Student: How does a small helical binder grip a site where oily side chains lie among charged ones? The target is a GSKIP domain-containing protein from Digenea.

The target sequence is MDAPIVSDGLSELNRSPEDDDNKLCSVEAEAAIKEVAFGVKHIVRASDSLPYTDSLAYLNVTTLEDKKMCIEISARGFCPVGEEYDKVTDNAQESEYYETIYALLSARSTLFRDQFSRRLCDRLEALKDPDPSG

The starting minibinder is SPAIRERYLEILEVLLEQANADISDEEFKEAVDDIIEDIDELIEESESSEARRRLRDAKEQLTALKGLDAETQREIIRKALN

Predicted complex (target, then binder):
């Protein structure tokens, strides 16, 4: 009797990251690092003392204005939780949650918005020149 | 492909026009979605790998724009296209 209980989806978790549909916070953090590098002085994973998991991740950012922040990534979005690397302040959770890292940095860094506009201009203008291949 | 380029230039004109228009935030966000769809059509019709790459790069930046509030989106578009 009994115990047809199948233990697990480990084979699913052994697939490549591109096969995983979960919106893992650590995967979102890695994507954010690559996506916004153009508009900040520094962006990296926060200290090992802070979570970097499926449900919670932290990033450290230095803006082009030389302002530092610690950003929390969770199911609720992106939140600037501190004004120093690796620091989560008690009142930071009363601040705004942003849907994307772009929204957060655009709200908190005028120079990021400038770099975003410049990058958008460059990418939109690239097609005005004739394509050599036709 | 002059036809692809001409259609793309028309798309950029519409994008700037919408950023300057006196329309609601909801209407503006719909206009940006429509612009992205138009770019997707150009990607499918383009036979040049370089043109497709450039169109995809443009689409990626416009998609990143959608995460911002509408006022910020308008400001960024105006600065980029004016």
């Amino acid at each position: 009797m009994d115990a047809p209980i199948v233990s697990d989806g480990l084979s699913e978790l052994n697939r490549s990251p591109e096969d995983d549909d979960n919106k893992l916070c650590s995967v979102e953090a890695e994507a954010a690092i690559k996506e916004v590098a153009f508009g900040v002085k520094h962006i990296v994973r926060a200290s090992d003392s802070l979570p970097y998991t499926d449900s919670l991740a932290y990033l450290n950012v230095t803006t082009l204005e030389d302002k530092k922040m610690c950003i929390e990534i969770s199911a609720r979005g992106f939140c600037p939780v501190g004004e120093e690397y690796d620091k989560v302040t008690d009142n930071a959770q009363e601040s705004e949650y942003y849907e994307t890292i772009y929204a957060l940095l655009s709200a908190r860094s005028t120079l990021f918005r400038d770099q975003f506009s410049r990058r958008l201009c460059d990418r939109l203008e690239a097609l005005k020149d004739p394509d050599p291949s036709g | 492909s002059p036809a692809i380029r001409e259609r793309y230039l028309e798309i950029l004109e519409v994008l700037l026009e919408q950023a300057n228009a006196d329309i609601s935030d909801e209407e503006f966000k719909e206009a940006v979605d429509d612009i992205i769809e138009d770019i997707d059509e150009l990607i499918e019709e383009s036979e040049s790998s370089e043109a497709r790459r450039r169109l995809r790069d443009a689409k990626e930046q416009l998609t990143a724009l959608k995460g911002l509030d509408a006022e910020t989106q308008r400001e960024i578009i105006r600065k980029a296209l004016n």

Tutor: It has to cover the nonpolar surface while leaving nearby charges either paired or in water. The site is mostly helical, with Tyr102, Phe116, Leu120, Leu124 and Leu127 lying among Arg113, Asp114, Arg119, Arg123 and Lys128, followed by a loop containing Asp129 and Asp131. The binder meets it mainly through helices 1, 3 and 4. Any residue numbered above 82 is the target's, and all substitutions are in the binder.

The structures and binding changes come from a model's assessment of each variant's interface, and none is measured. Each mutant is compared with the parent sequence, the best design up to that point.

Student: What does L62F+L68V do? Leu62 in helix 3 rests on Leu120, and Leu68, in the loop after it, touches Tyr102, Ala103 and Ser106.

Tutor: The pair is predicted to weaken binding and is dropped. The binder shifts, with Phe62 meeting Leu124 and Val68 meeting Phe116. Binder residues Arg5 and Tyr8 trade their backbone hydrogen bonds for other partners. Enlarging one leucine while shortening another may spoil the fit, but their effects cannot be separated.

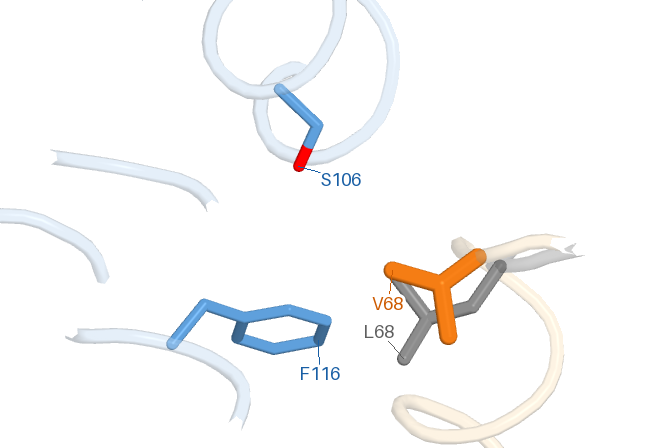
L68V near target Ser106 and Phe116, with the old binder laid onto the new pose, the old side chain gray, the new one orange and target residues blue. These views use one predicted model apiece and draw its polar contacts as dashes; some don't hold up in repeat predictions, and the text doesn't count them.

Student: And R54K? Arg54 in helix 3 hydrogen-bonds to the backbone of Ala126 and lies against Ala126 and Leu127.

Tutor: Computed binding is essentially unchanged, so arginine stays. Lysine, also long and positive, makes the same contacts.

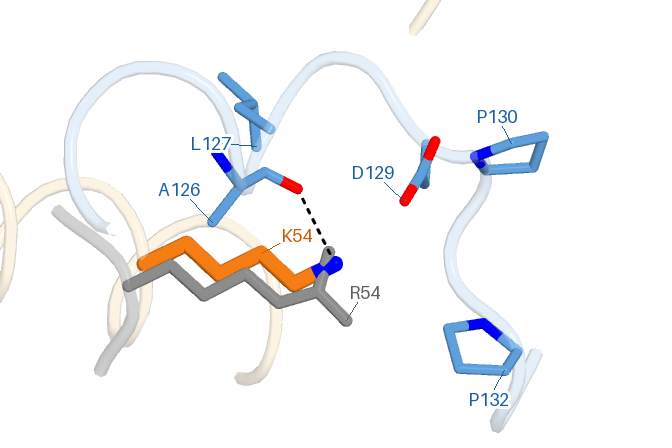
R54K beside target Ala126, Leu127 and Asp129.

Student: Gln61, also in helix 3, leans on Arg119 and Arg123. What happens with Q61M?

Tutor: This is predicted to strengthen binding, and it enters the parent sequence. Met61 keeps both arginine contacts and adds Phe116 and Leu120. A flexible nonpolar chain probably suits this spot because it can lie along the arginines' hydrocarbon stems while covering the oily residues beside them.

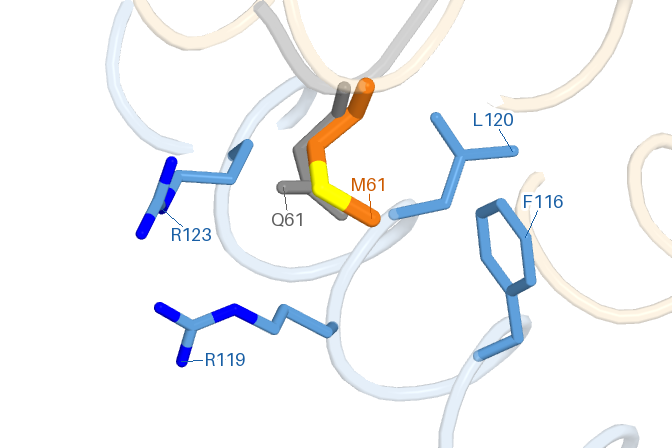
Q61M among target Phe116, Arg119, Leu120 and Arg123.

Student: How about L65A, where helix 3 places a leucine against Phe116?

Tutor: Computed binding goes down, and leucine is retained. Ala65 still touches Phe116, but binder Leu68 loses Ala103 and Ser106, while Leu62 gains Leu124. A lone methyl group likely fills the space less well and lets its neighbors resettle.

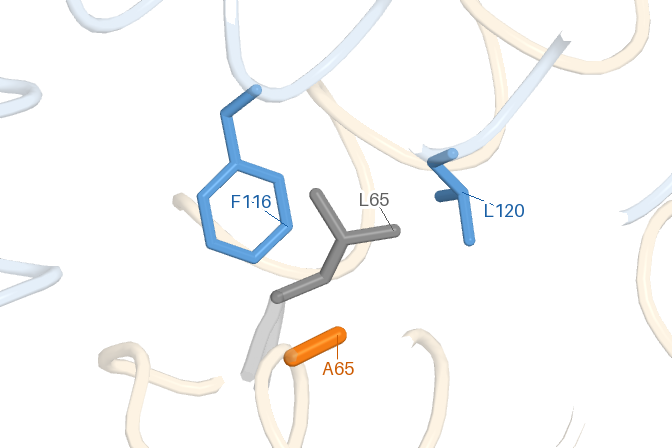
L65A near target Phe116 and Leu120.

Student: Take L65I+L81Y. Leu65 sits on Phe116, and Leu81 in helix 4 sits on Leu124.

Tutor: That mutant is a poorer predicted binder and is set aside. Ile65 touches both Phe116 and Leu120, while Tyr81 only grazes Leu124 and Glu125. Binder Leu62 switches from Leu120 to Leu124. Lost packing at position 81 could contribute, though this pair alone cannot show that.

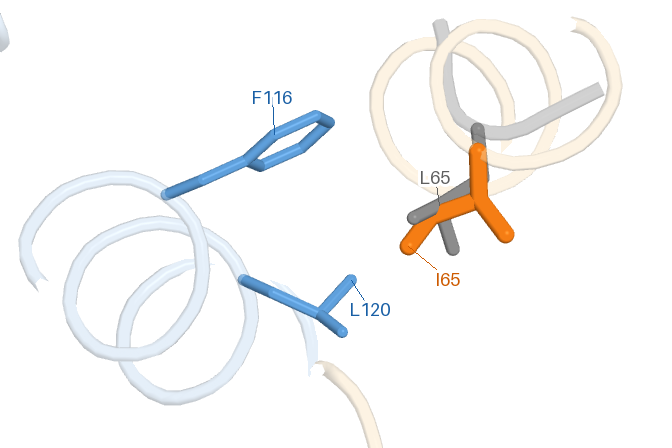
L65I, from L65I+L81Y, near target Phe116 and Leu120.

Student: Lys79 in helix 4 forms a salt bridge with Asp114 and touches Ser117. How does K79R fare?

Tutor: It is computed to be unfavorable, so lysine remains. Arg79 preserves both interactions, and the binder even adds contacts from Arg5 to Lys128 and from Leu62 to Leu124. The contacts do not explain the decline.

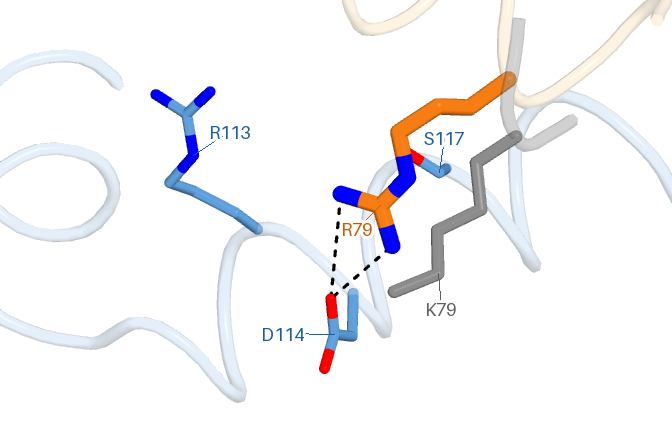
K79R beside target Arg113, Asp114 and Ser117.

Student: What about L65I by itself, replacing the leucine on Phe116?

Tutor: Alone, it is predicted to diminish binding and is not kept. Ile65 reaches Leu120 as well as Phe116, so touching more residues is no guarantee of a gain. Isoleucine branches next to the backbone and is less suited to helices. Together with the alanine result, this suggests that the position favors both the size and shape of leucine.

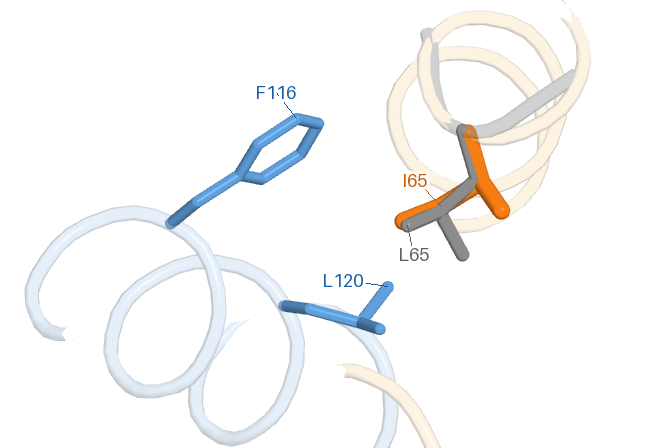
L65I alone, near target Phe116 and Leu120.

Student: At the binder's tip, Ser1 just brushes Gly134. What does S1Y give?

Tutor: A poorer predicted binder, so serine stays. Tyr1 finds no lasting partner, binder Arg5 loses its hydrogen bond to the Lys128 backbone, and Leu62 moves from Leu120 to Leu124. Those indirect changes may be the cost, with the ring offering nothing in return.

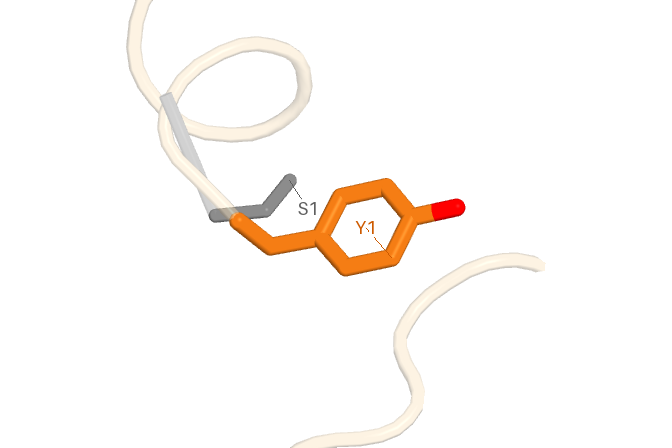
S1Y, with the old binder laid onto the new pose and no target residue near enough to draw.

Student: Consider D57S+L81H. Asp57 in helix 3 lies against Arg123, and Leu81 against Leu124.

Tutor: Computed binding falls, and neither is adopted. Ser57 stays against Arg123 and gains hydrogen bonds to it, but His81 has no stable contact with the target. Losing the leucine packing may outweigh those bonds, although removing a negative charge beside an arginine could also matter.

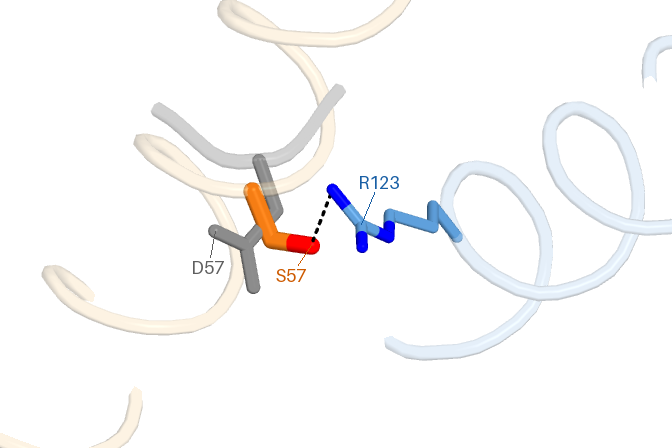
D57S, from D57S+L81H, beside target Arg123.

Student: And L12T+A58E? Leu12 in helix 1 contacts Leu124 and Lys128, while Ala58 in helix 3 skims Arg123 and Leu124.

Tutor: The combination is computed to be unfavorable and is discarded. Thr12 hardly reaches Leu124, Glu58 presses against it, and binder Leu62 loses Leu120. Salt bridges appear from binder Asp57 to Arg123 and from Glu75 to Arg113. They apparently cannot offset thinner nonpolar cover and a charge next to Leu124, though either substitution could be responsible.

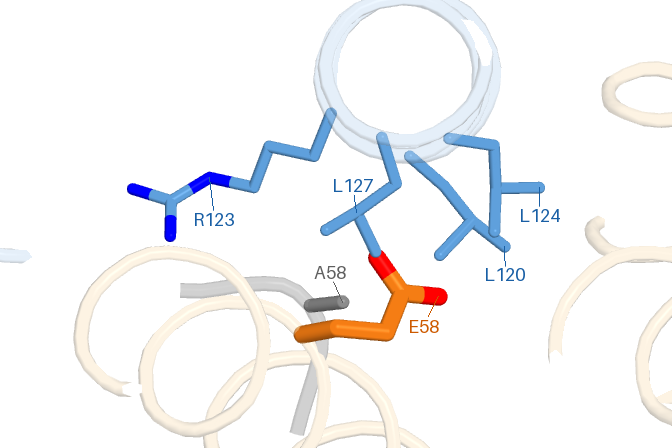
A58E, from L12T+A58E, among target Leu120, Arg123, Leu124 and Leu127.

Student: What does L68M do to the loop leucine that touches Tyr102, Ala103 and Ser106?

Tutor: It is predicted to boost binding and joins Q61M in the parent sequence. Met68 gives up Ala103, keeps Tyr102 and Ser106, and gains Phe116. Binder Arg5 also settles against Lys128. The longer, unbranched chain seems able to span the two aromatic rings.

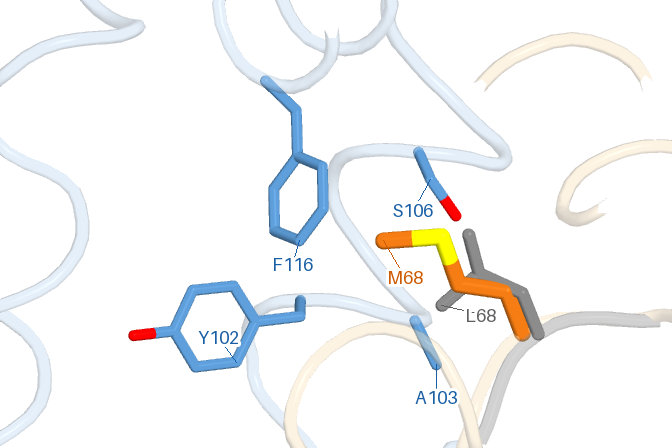
L68M among target Tyr102, Ala103, Ser106 and Phe116.

Student: Ile76 in helix 4 contacts Phe116 and Ser117, with a backbone hydrogen bond to Ser117. Does I76V matter?

Tutor: Predicted binding stays about level, and isoleucine remains. Val76 preserves all those interactions, so the extra carbon appears to contribute little.

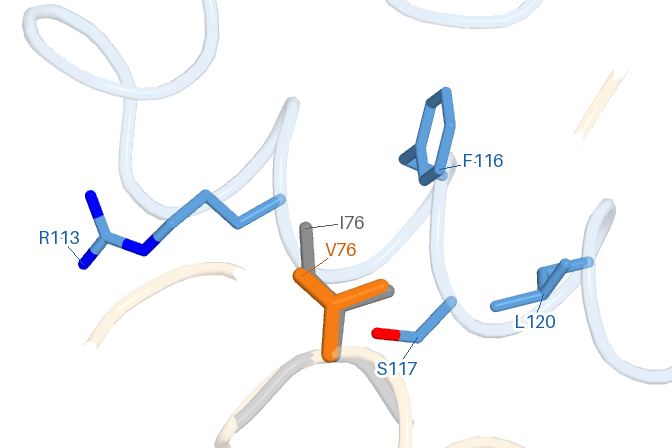
I76V near target Arg113, Phe116, Ser117 and Leu120.

Student: Its neighbor Ile77 makes only glancing contact with Leu120. What about I77Y?

Tutor: Computed binding drops sharply, so it is left out. Tyr77 does lie against Leu120, and the contacts alone do not account for the loss. Perhaps the ring and its hydroxyl fit badly among the binder's own helices.

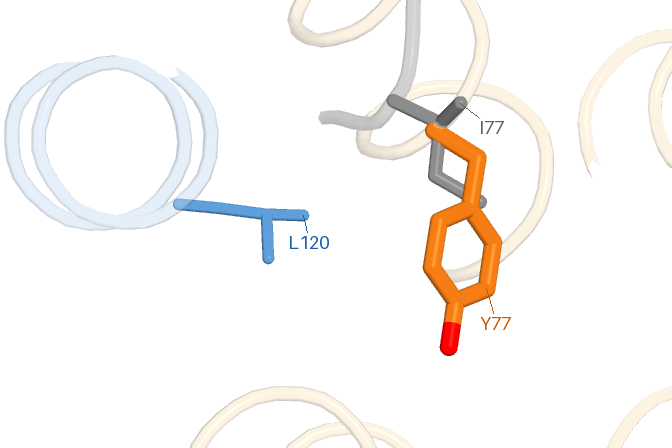
I77Y beside target Leu120.

Student: How does S46R+A64M compare? Ser46, in a loop, has no regular target partner, and Ala64 in helix 3 touches Tyr102 and Phe116.

Tutor: It is computed to be roughly neutral and is not carried forward. Arg46 forms a salt bridge with Asp131, and Met64 touches the same rings as alanine. Elsewhere, binder Asp57 gains a salt bridge with Arg123, while Tyr8 loses its hydrogen bond to Leu124, among other exchanges. Gains and losses may cancel.

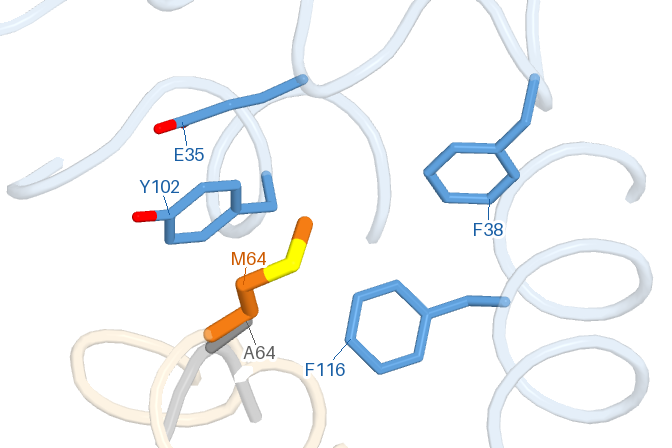
A64M, from S46R+A64M, near the target's Glu35, Phe38, Tyr102 and Phe116.

Student: Met68 now touches Tyr102, Ser106 and Phe116. What happens with M68Y?

Tutor: This is predicted to weaken binding greatly, so methionine stays. Tyr68 keeps all three partners and adds a hydrogen bond to Ser106, and binder Asp57 pairs with Arg123. That leaves the loss unexplained, though a rigid ring may be awkward where a flexible chain fits.

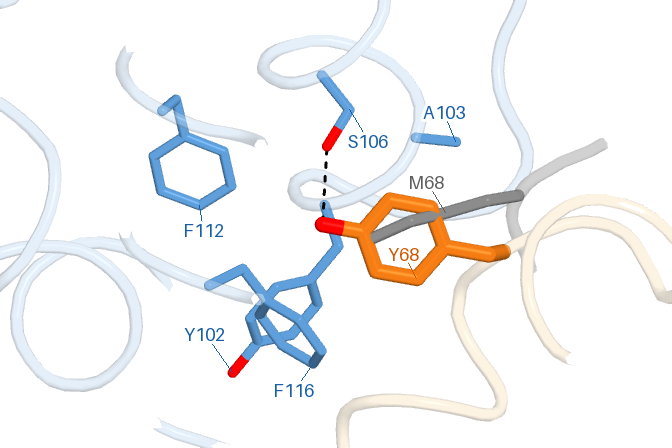
M68Y among target Tyr102, Ser106, Phe112 and Phe116.

Student: And A58K+M68W? Ala58 lightly touches Arg123 and Leu124, and Met68 has those same three partners.

Tutor: The mutant is a far poorer predicted binder and is dropped. The model cannot place it reliably, so no new contacts can be trusted. Trouble with tryptophan would agree with the tyrosine result, but a lysine near Arg123 could also be to blame.

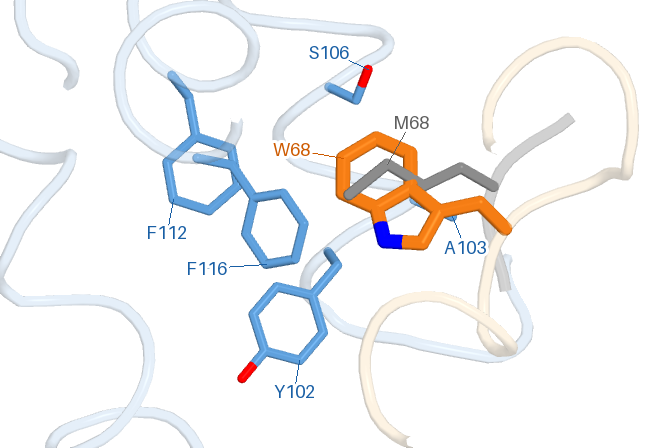
M68W, from A58K+M68W, near target Tyr102, Ser106, Phe112 and Phe116.

Student: R54G removes the side chain that touches Ala126 and Leu127 and bonds to the Ala126 backbone. What follows?

Tutor: Computed binding hardly moves, and arginine is retained. Gly54 has only a faint contact with Leu127. Since both lysine and glycine are tolerated, the arginine's interactions probably carry little weight.

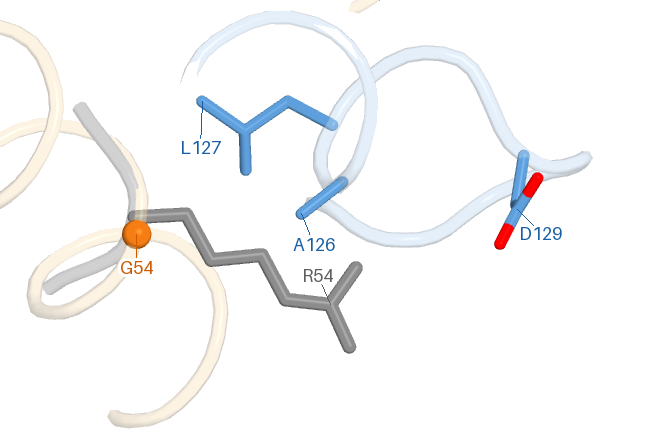
R54G near target Ala126, Leu127 and Asp129.

Student: What about Y8R+T72I? Tyr8 in helix 1 touches Leu127 and hydrogen-bonds to the Leu124 backbone, and Thr72 in helix 4 rests on Arg113.

Tutor: The pair is computed to be favorable, and both enter the parent sequence. Arg8 keeps the Leu127 contact, hydrogen-bonds to the backbones of Leu127 and Asp129, and forms a salt bridge with Asp131. Ile72 holds Arg113 and adds Ser106. Binder Ala58 gains Leu127, while Arg54 loses that contact and its hydrogen bond, and Arg5 no longer packs against Lys128. A positive group plausibly suits the acidic loop, and isoleucine offers more nonpolar surface, but neither can be credited alone.

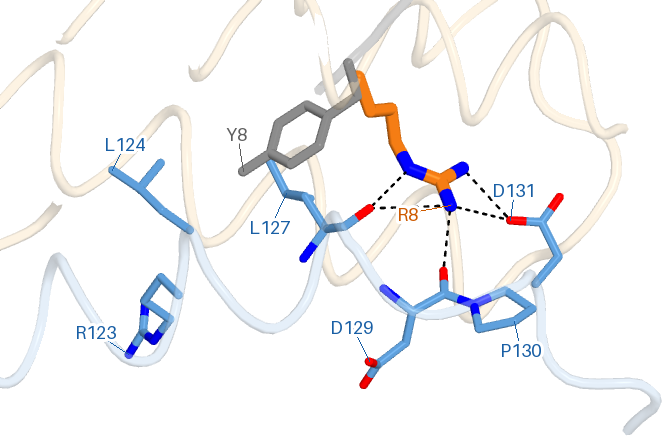
Y8R, from Y8R+T72I, near target Leu124, Leu127, Asp129 and Asp131.

Student: Arg54 now touches just Ala126. How does R54M fare?

Tutor: There is no clear change in predicted binding, so arginine stays. Met54 also rests on Ala126, and binder Arg5 picks up Pro130. Again, the position seems to care little about charge or size.

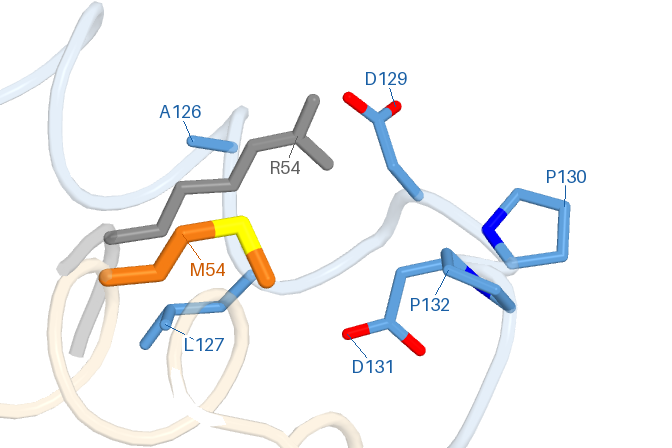
R54M near target Ala126, Leu127 and the loop from Asp129 to Pro132.

Student: Which design comes out best overall?

Tutor: The one carrying Y8R+Q61M+L68M+T72I. It is a far better predicted binder than the start, with a confidently modelled interface.

Its sequence is SPAIRERRLEILEVLLEQANADISDEEFKEAVDDIIEDIDELIEESESSEARRRLRDAKEMLTALKGMDAEIQREIIRKALN

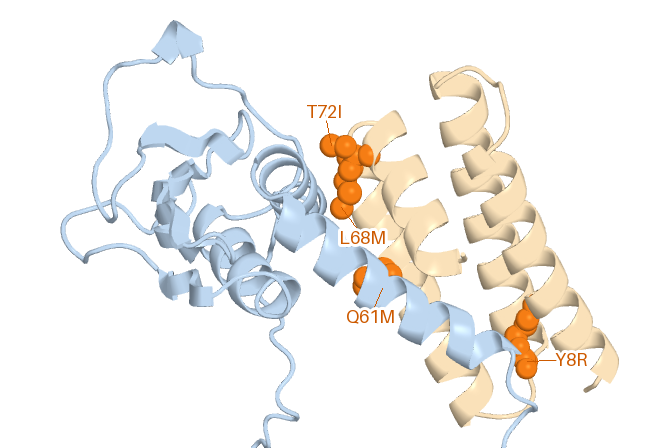
The whole final complex, with the target pale blue, the binder pale orange and side chains that differ from the start as orange spheres.

Student: So what does this target want from a binder?

Tutor: The predictions favor well-fitted nonpolar side chains along the target's oily stripe. The clearest cases are methionine at binder position 61, across Phe116, Leu120 and the neighboring arginines, methionine at 68 between Tyr102 and Phe116, and leucine at 65. Leucines at 12, 62 and 81 cover Leu120 and Leu124, though the evidence for them comes only from paired substitutions. Isoleucine or valine serves at 76.

At the edges, they favor lysine at 79 opposite Asp114, and arginine at 8 facing the acidic loop together with isoleucine at 72. Position 54 tolerates varied side chains.

They disfavor tyrosine at 1 and especially at 68 or 77, alanine or isoleucine at 65, arginine at 79 and, less certainly, charged residues at 58. An added hydrogen bond or salt bridge does not by itself assure a better predicted binder.